# Mutating a minibinder against a mycobacterial NmrA-like protein

The surface this binder covered on its target, an NmrA-like domain-containing protein from Mycobacterium, combined an exposed strand at the start of the chain with several neighboring helices. The binder, a 63-residue miniprotein, laid its fourth strand alongside the target's strand and rested its own helix against one of the target's.

Target sequence: MALSVVGAQVMPDSGYNTAKAAQENLIKNSGRPYSIVRATPFYEFALGLADSATDGDVVRLPPALFRPIAADDVATAVARAAVARPTNAVLEIAGPEAMGMDDFVRLGLAANGDQRRVVTDAQAPYFGAVIDDHTLAPDETATIFATRYSDWIDADSSRRI

Starting binder: MKVTVEDDDDYVKLYYEGSDEPVLIIYKYDNGTLYIENFKGLTEEEVREFFKVALEVLEKYFQ

Co-folded model of the target and the binder:
């Protein structure tokens, strides 16, 4: 089975996402049985996303909606696909909450005591692409996992403390 | 569960501690796609736990 990214097929002006879309097509056209899981960005990614968008102490991010997911829920989906018979299909997975990418990172930075200021900019690139509320939206048949961002933050802080 | 991780440019291999034979292999494609092969017939819970360990060394693939 393969793990890929939601939105790779619709962000053609990003070299990273273009390469991911091409790899999915190679898998689909290989003639071998396959299962592809596409995940939305992980809750664990908030600080890494901030770092990619940082200039000095300012983080510039779009307000585009997306549905981030806990890595533990991704691991569950990957494990299910890896033991099951190949579906010859793509399954999209996402977290329970749509939120703006700017607000996602604001909450993530605050939870970690990071003082960087997030500035909302609808034109801020996400890995080289301008995104909107449709770009990272999972399809209507996506499996929605139950771990909420606030609950994940609280559990993560408890393990660190 | 105690595990050993072998992290390479092309793959992550996962072992039970003390084994010289991998039980799970995660292949890294150039585009950041991961291919997971359950060639030992691990259970769902075993794959889940090994994959969680692998995520600690794979964080650069999740942007």
């Amino acid at each position: 089975m393969a793990l890929s990214v939601v939105g790779a097929q619709v962000m053609p002006d990003s070299g990273y996402n273009t390469a991911k879309a091409a790899q999915e097509n190679l898998i689909k056209n290989s003639g071998r049985p396959y299962s592809i899981v596409r995940a939305t960005p992980f809750y664990e990614f908030a600080l890494g996303l901030a770092d990619s968008a940082t200039d000095g102490d300012v983080v510039r991010l779009p307000p585009a909606l997306f549905r981030p997911i806990a890595a533990d829920d991704v691991a569950t989906a990957v494990a299910r696909a890896a033991v099951a018979r190949p579906t010859n299909a793509v399954l999209e997975i996402a977290g329970p909450e749509a939120m703006g990418m700017d607000d996602f990172v604001r909450l993530g930075l605050a939870a970690n005591g990071d003082q960087r200021r997030v500035v909302t900019d609808a034109q801020a690139p996400y890995f080289g692409a301008v995104i909107d509320d449709h770009t990272l939206a999972p399809d209507e048949t996506a499996t929605i996992f139950a771990t909420r961002y606030s609950d994940w933050i609280d559990a993560d802080s408890s393990r660190r403390i | 569960m105690k595990v050993t991780v072998e992290d390479d440019d092309d793959y992550v291999k996962l072992y039970y501690e003390g084994s010289d034979e991998p039980v799970l292999i995660i292949y890294k494609y150039d585009n950041g796609t991961l291919y997971i092969e359950n060639f030992k017939g691990l259970t769902e819970e075993e794959v889940r736990e090994f994959f969680k360990v692998a995520l600690e060394v794979l964080e650069k693939y999740f942007q």

All structures and binding effects described here came from a prediction model, and none was measured in a laboratory. Each trial mutated the best design so far, called the parent. Mutations always refer to the binder.

## Trial 1: p.Tyr11Arg/p.Lys13Glu/p.Tyr29Leu

Binder Tyr29 lay against target Gln23, while binder Tyr11 and Lys13 made no lasting contact. With these mutations, the design ended up with about the same predicted binding, and the parent stayed. The leucine still met target Gln23, and the new charges remained off the interface.

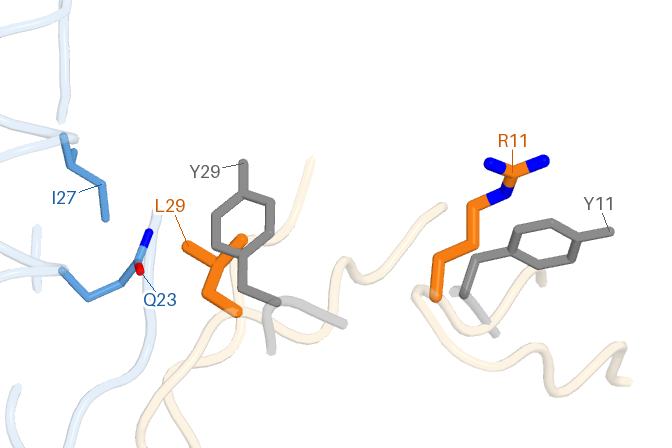
p.Tyr29Leu and p.Tyr11Arg are shown with target Gln23 and Ile27, with old side chains in gray, new ones in orange and target residues in blue. Here and below, any dashes link polar atoms that lie close in one sampled model; the text counts only contacts that most of the models share.

## Trial 2: p.Phe62Tyr

Near the end of the binder's helix, Phe62 grazed target Leu3, Phe42 and Phe45. Adding a hydroxyl was likely a wash for predicted binding and was not adopted. The tyrosine sat more firmly against the same residues, so closer contact alone was apparently not enough.

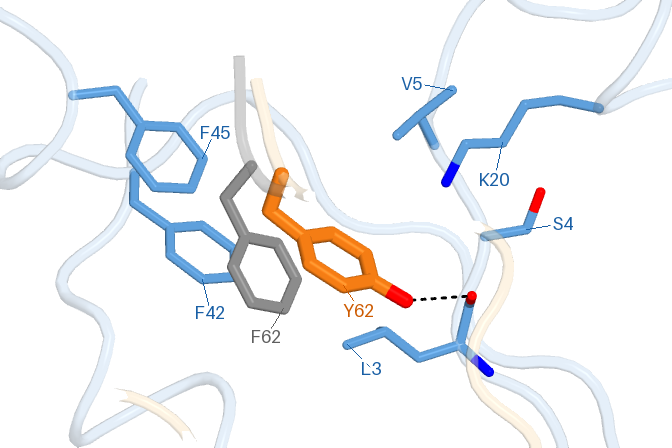
p.Phe62Tyr is shown with target Leu3, Phe42 and Phe45.

## Trial 3: p.Thr33Tyr

Thr33, on the binder's fourth strand, touched target Gln23. With tyrosine there, modelled target engagement fell below the parent's. The ring reached target Val6, Lys20, Gln23, Glu24 and Ile27 and hydrogen-bonded to Glu24, but the strand pairing slipped. Binder Leu34 traded its backbone partner, target Leu3, for Val5, and binder Ile36 traded target Met1 for Leu3. The ring may have been too large for the original alignment.

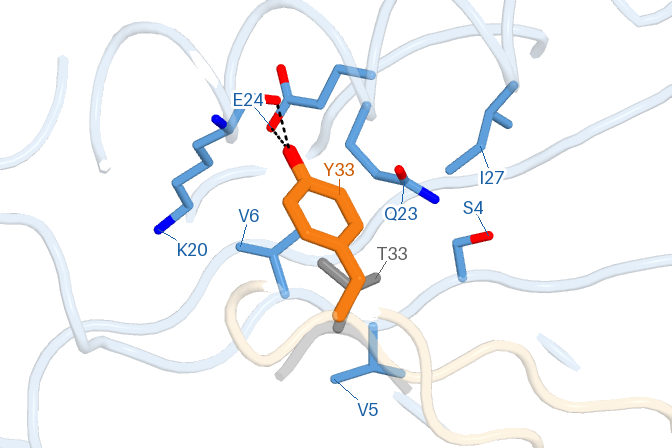
p.Thr33Tyr is shown with target Val6, Lys20, Gln23, Glu24 and Ile27.

## Trial 4: p.Leu34Ile/p.Thr43Val/p.Arg48Thr

Binder Leu34 paired with target Leu3, and binder Thr43 brushed target Val83. Binder Arg48 lay across target Ala75, Thr76 and Ala79, hydrogen-bonding to Thr76. Per the model, this combination probably impaired recognition severely. The isoleucine lost steady contact, the valine still brushed target Val83, and the short threonine reached only target Ala75. Both the strand and the helix lost grip, so no single mutation could be blamed.

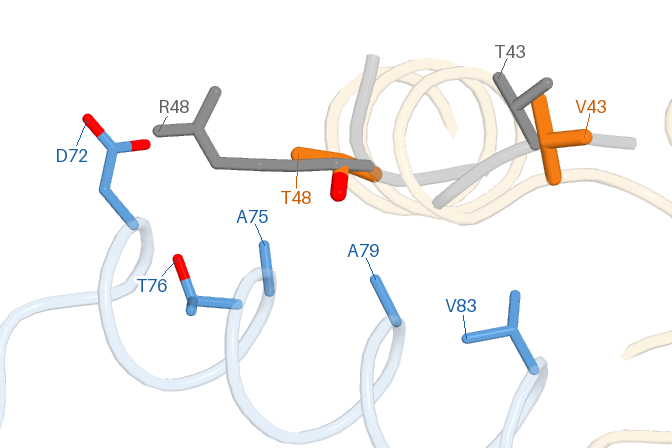
p.Arg48Thr and p.Thr43Val are shown with target Ala75, Thr76, Ala79 and Val83.

## Trial 5: p.Phe62Leu

Binder Phe62, in loose contact with target Leu3, Phe42 and Phe45, became leucine. The computed effect on binding was positive, and this design became the parent. Leucine nestled against target Phe42 and Phe45. Since tyrosine had brought no gain, a smaller, more flexible hydrophobic side chain may have fitted these rings better than another aromatic.

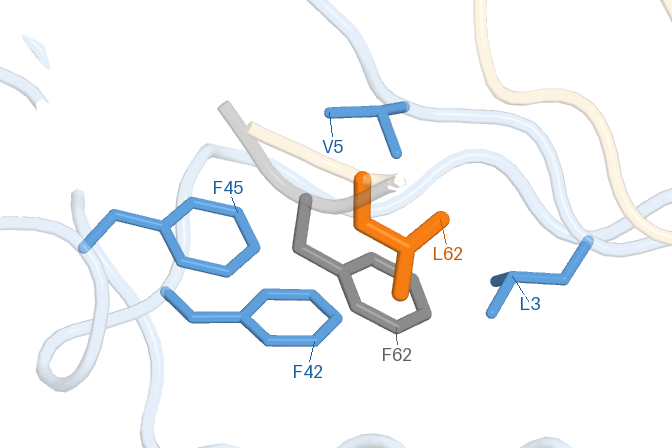
p.Phe62Leu is shown with target Leu3, Phe42 and Phe45.

## Trial 6: p.Leu34Met/p.Leu42Phe/p.Arg48Pro

Binder Leu34 paired with target Leu3, binder Leu42 skimmed target Val83, and binder Arg48 met target Ala75 and Thr76. Together, the mutations yielded a far looser predicted binder, which the model could not place reliably. Proline lacks a backbone NH and tends to break helices, making it a plausible but unproven cause.

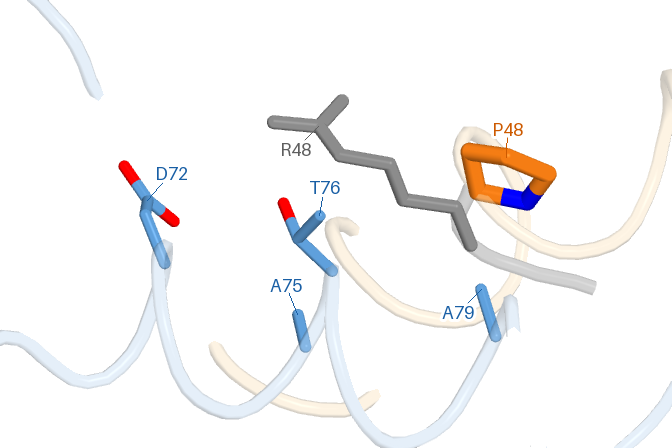
p.Arg48Pro is shown with target Asp72, Ala75, Thr76 and Ala79.

## Trial 7: p.Glu37Ala

Glu37, on the binder's fourth strand, had no persistent contact with the target. With alanine, the design ended up binding worse in the prediction. Alanine made no lasting contact either, yet the strand slipped, pairing binder Leu34 with target Val5 and binder Ile36 with target Leu3. The contacts did not explain why.

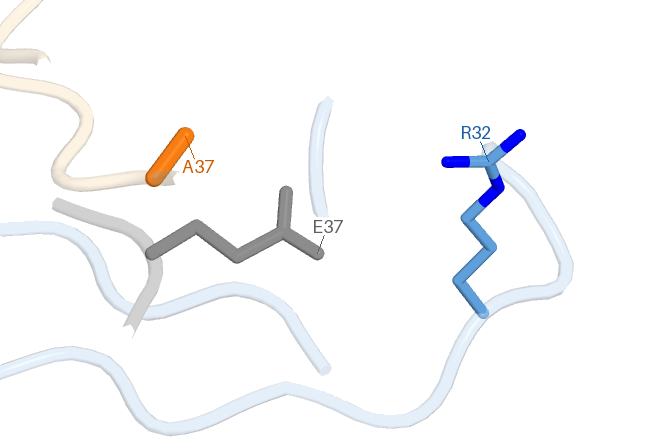
p.Glu37Ala is shown with target Arg32.

## Trial 8: p.Thr33Ile/p.Arg48Lys/p.Lys52Met

In the parent, binder Thr33 only brushed target Leu3, Ser4 and Gln23. Binder Arg48 met target Ala75 and Thr76, while binder Lys52 touched target Ala75 and formed a salt bridge with target Asp72. The set was likely an improvement in predicted binding and became the parent.

The isoleucine settled against target Ser4, Lys20 and Gln23. The new lysine took over the salt bridge to target Asp72 and kept the hydrogen bond to target Thr76, while the methionine covered target Asp72 and Ala75. Added nonpolar packing with the charge pair preserved may explain the gain, though no mutation was tested alone.

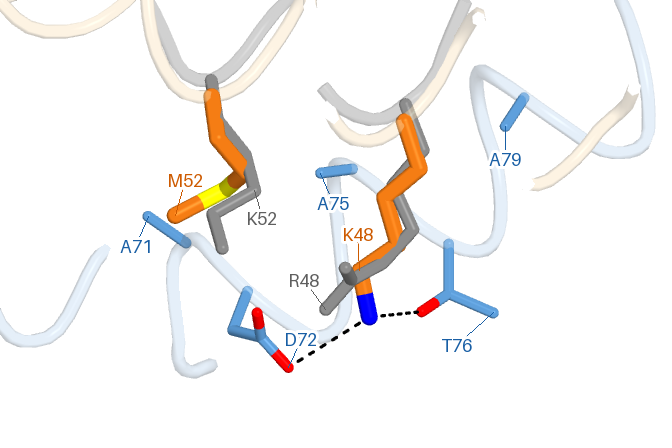
p.Arg48Lys and p.Lys52Met are shown with target Asp72, Ala75 and Thr76.

## Trial 9: p.Asn31Ile/p.Leu34Val/p.Leu42Asn

Asn31, in a binder loop, hydrogen-bonded to the backbone of target Ala19 and touched target Lys20 and Gln23. Binder Leu34 paired with target Leu3, and binder Leu42 skimmed target Val83. Modelled engagement dropped far below the parent's. The new residues only grazed target Tyr16, Leu3 and Val83, respectively. Losing both the loop's hydrogen bond and the strand pairing at position 34 probably contributed.

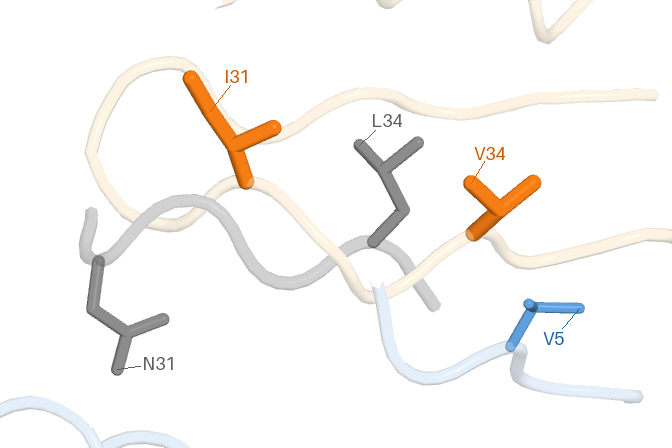
p.Asn31Ile and p.Leu34Val are shown with target Val5, with the old binder superimposed on the new pose.

## Trial 10: p.Asn31Gly/p.Ile36Val/p.Glu59Ile

Binder Asn31 bonded to target Ala19, binder Ile36 paired with target Met1 and touched target Val78, and binder Glu59 lightly met target Glu44 and Phe45. Per the model, these mutations probably did serious harm to recognition. The new isoleucine pressed against target Phe42, Glu44 and Phe45, but the glycine only skimmed target Tyr16. The valine still touched target Met1, although binder positions 34 and 36 both lost their backbone pairing. Extra helix packing apparently could not replace these anchors.

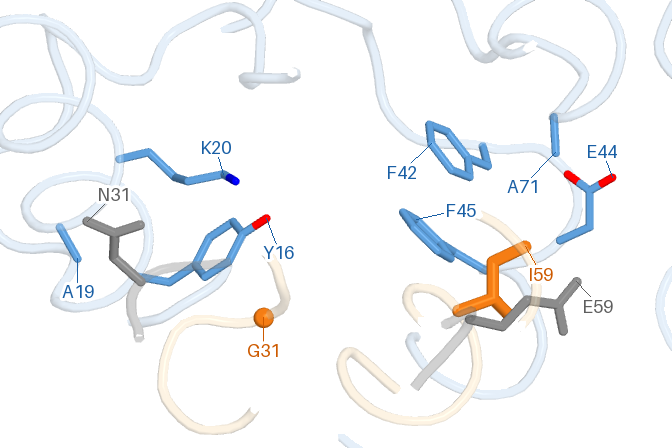
p.Glu59Ile and p.Asn31Gly are shown with target Tyr16, Ala19, Phe42, Glu44 and Phe45.

## Trial 11: p.Glu44Tyr

The binder's Glu44 lay against target Ala79, Arg80 and Val83, forming a salt bridge with Arg80. The predicted effect of tyrosine on binding was negative. It covered the same residues but carried no charge to pair with the arginine, which likely accounted for the loss.

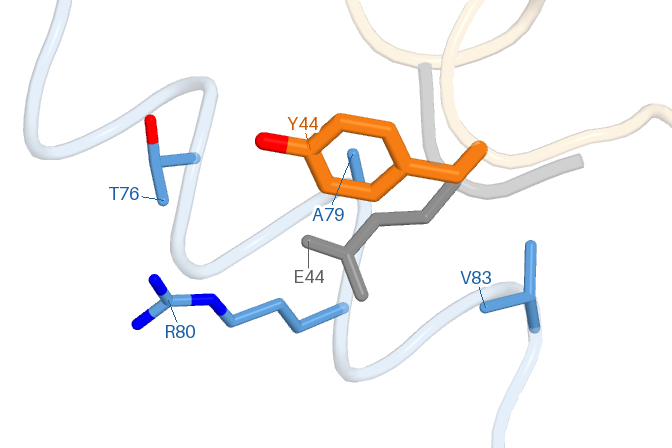
p.Glu44Tyr is shown with target Ala79, Arg80 and Val83.

## Trial 12: p.Ile36Val

Binder Ile36 paired with target Met1 and reached target Val78. Trimming it to valine yielded a binder computed to be about equivalent, so the parent stayed. Valine lost target Val78 but kept the backbone bond. Both side chains branch at the beta carbon, which suits strands. This suggested that valine alone had not caused the drop in trial 10.

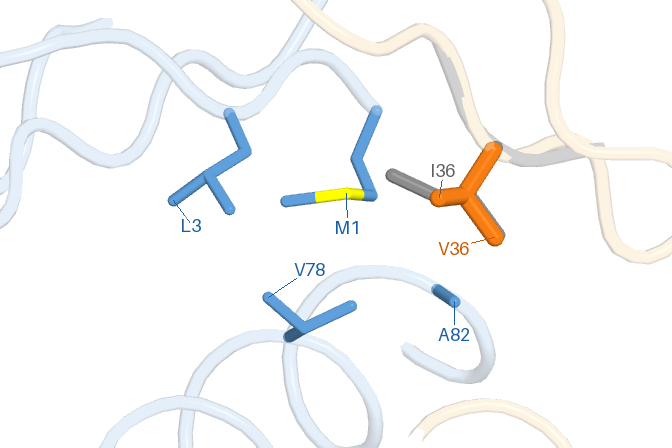
p.Ile36Val is shown with target Met1, Leu3, Val78 and Ala82.

## Trial 13: p.Tyr29Leu

Binder Tyr29, resting on target Gln23, was replaced on its own. The design ended up with much the same predicted binding and was not kept. Leucine preserved the contact, so the aromatic ring seemed dispensable.

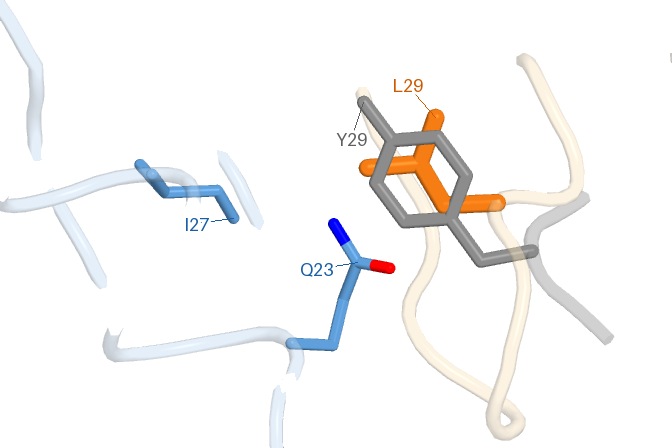
p.Tyr29Leu is shown with target Gln23 and Ile27.

## Trial 14: p.Ile33Val/p.Tyr35Asp/p.Glu59Val

Binder Ile33 touched target Ser4, Lys20 and Gln23, binder Tyr35 covered target Met1 and Ala2, and binder Glu59 grazed target Glu44 and Phe45. The set was likely a wash in the model, and the parent stayed. The valine at 33 kept target Lys20 and Gln23, while the other new residues made only faint contacts. The backbone of binder Tyr61 gained a hydrogen bond to target Tyr16, possibly offsetting the lost packing.

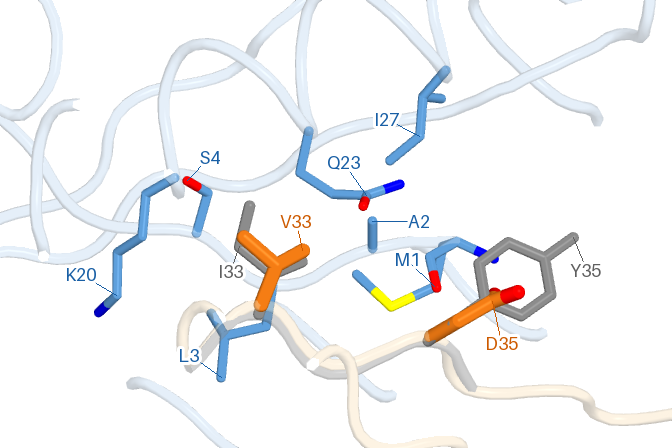
p.Ile33Val and p.Tyr35Asp are shown with target Met1, Ala2, Ser4, Lys20 and Gln23.

## Trial 15: p.Ile36Met

Binder Ile36, partner of target Met1 and neighbor of target Val78, became methionine. Predicted engagement was greatly reduced. The methionine still reached target Val78, but the binder shifted, pairing position 36 with target Leu3 and position 34 with target Val5. A long, unbranched side chain may have held the alignment less well than isoleucine or valine.

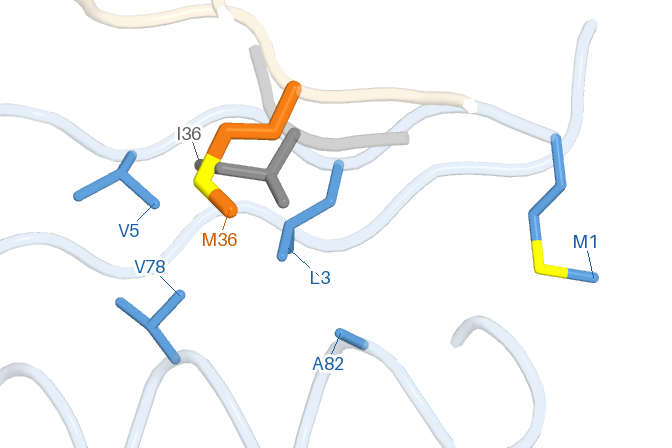
p.Ile36Met is shown with target Met1, Leu3, Val5 and Val78.

## Trial 16: p.Asn31Lys

Binder Asn31 sat against target Ala19, Lys20 and Gln23, bonded to the Ala19 backbone. Per the model, lysine probably weakened recognition sharply. It merely brushed target Tyr16 and Lys20. Like isoleucine and glycine, it failed to reproduce the hydrogen bond, and this single mutation pointed to the short amide as an anchor.

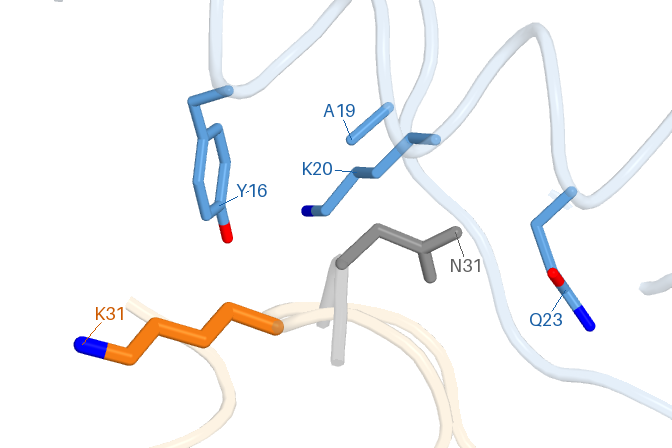
p.Asn31Lys is shown with target Tyr16, Ala19, Lys20 and Gln23.

## Trial 17: p.Gly32Tyr

Gly32, at the start of the binder's fourth strand, lightly touched target Leu3, Tyr16 and Lys20. The computed effect of tyrosine on binding was strongly negative. It only grazed target Lys20, and neighboring binder Asn31 lost its bond to target Ala19. The turn probably needed glycine's small size or backbone freedom.

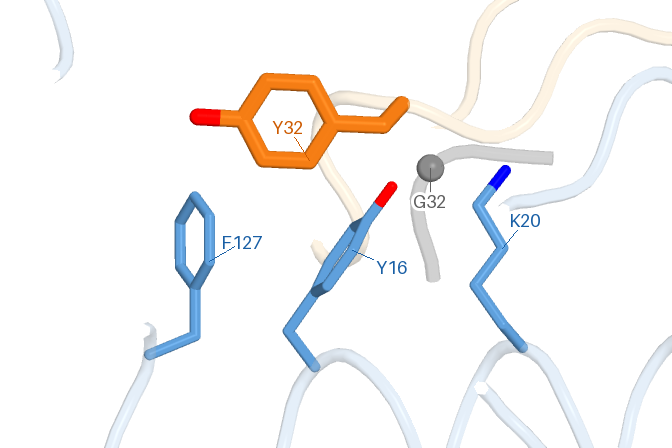
p.Gly32Tyr is shown with target Tyr16, Lys20 and Phe127.

## Trial 18: p.Ile36Phe

Binder Ile36, against target Met1 and Val78, was enlarged to phenylalanine. This yielded a looser binder in the prediction. The new residue kept both contacts and the backbone bond, but binder Asn31 lost its bond to target Ala19 and binder Asn38 left target Ala82. The ring's bulk may have nudged the binder out of position.

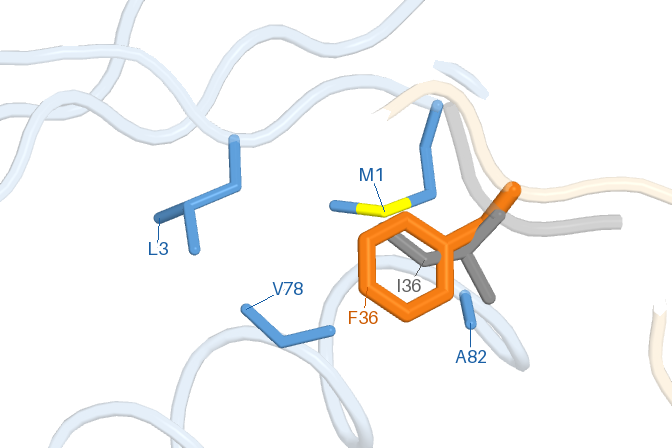
p.Ile36Phe is shown with target Met1, Leu3, Val78 and Ala82.

## Trial 19: p.Tyr35Ile/p.Glu44Leu/p.Lys48His

Binder Tyr35 covered target Met1 and Ala2, while binder Glu44 and Lys48 formed salt bridges with target Arg80 and Asp72, respectively. With these mutations, predicted binding ended up far worse, and the model found no convincing placement. Removing both charge pairs was a plausible cause, although the mutations were not tested separately.

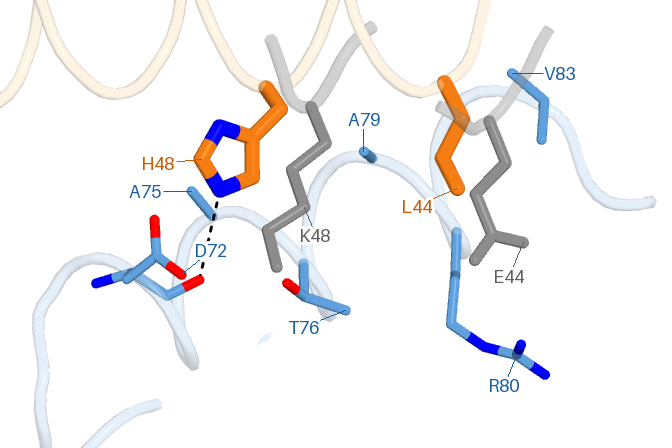
p.Lys48His and p.Glu44Leu are shown with target Asp72, Thr76, Arg80 and Val83.

## The best design

The design from trial 8 was the best overall, carrying p.Thr33Ile/p.Arg48Lys/p.Lys52Met/p.Phe62Leu. It was predicted to bind better than the starting design, with a confidently modelled interface.

Final binder: MKVTVEDDDDYVKLYYEGSDEPVLIIYKYDNGILYIENFKGLTEEEVKEFFMVALEVLEKYLQ

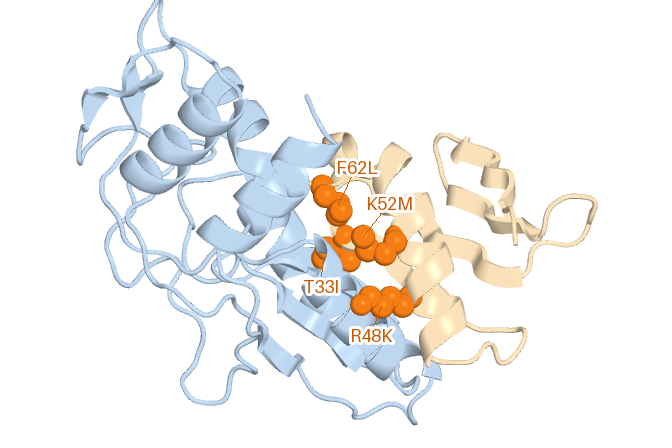
The whole final complex is shown with the target in pale blue, the binder in pale orange and side chains that differ from the start as orange spheres.

## What this target wants

The predictions favored a strand held in one alignment, with binder Leu34 paired to target Leu3 and binder position 36 to target Met1. Position 36 suited isoleucine or valine over methionine or phenylalanine. Leu34 looked worth keeping, though it was only changed alongside other residues. Just before it, the model preferred Asn31 for its bond to target Ala19, Gly32 at the turn, and a compact branched residue at 33.

Along the binder's helix, the predictions favored Glu44 opposite target Arg80 and a positive charge within reach of target Asp72, supplied by Lys48 with Met52 alongside. Leucine at 62 suited target Phe42 and Phe45. Binder Val47 and Phe51 covered target Ala79, Ala75 and Val78 but were never varied, while positions 29 and 35 tolerated some change.

The changes to avoid, according to the model, were bulky rings at binder positions 32, 33 and 36, removal of the Asn31 hydrogen bond or the salt bridges, and anything that let the strand slip, even a mutation without direct contact such as p.Glu37Ala.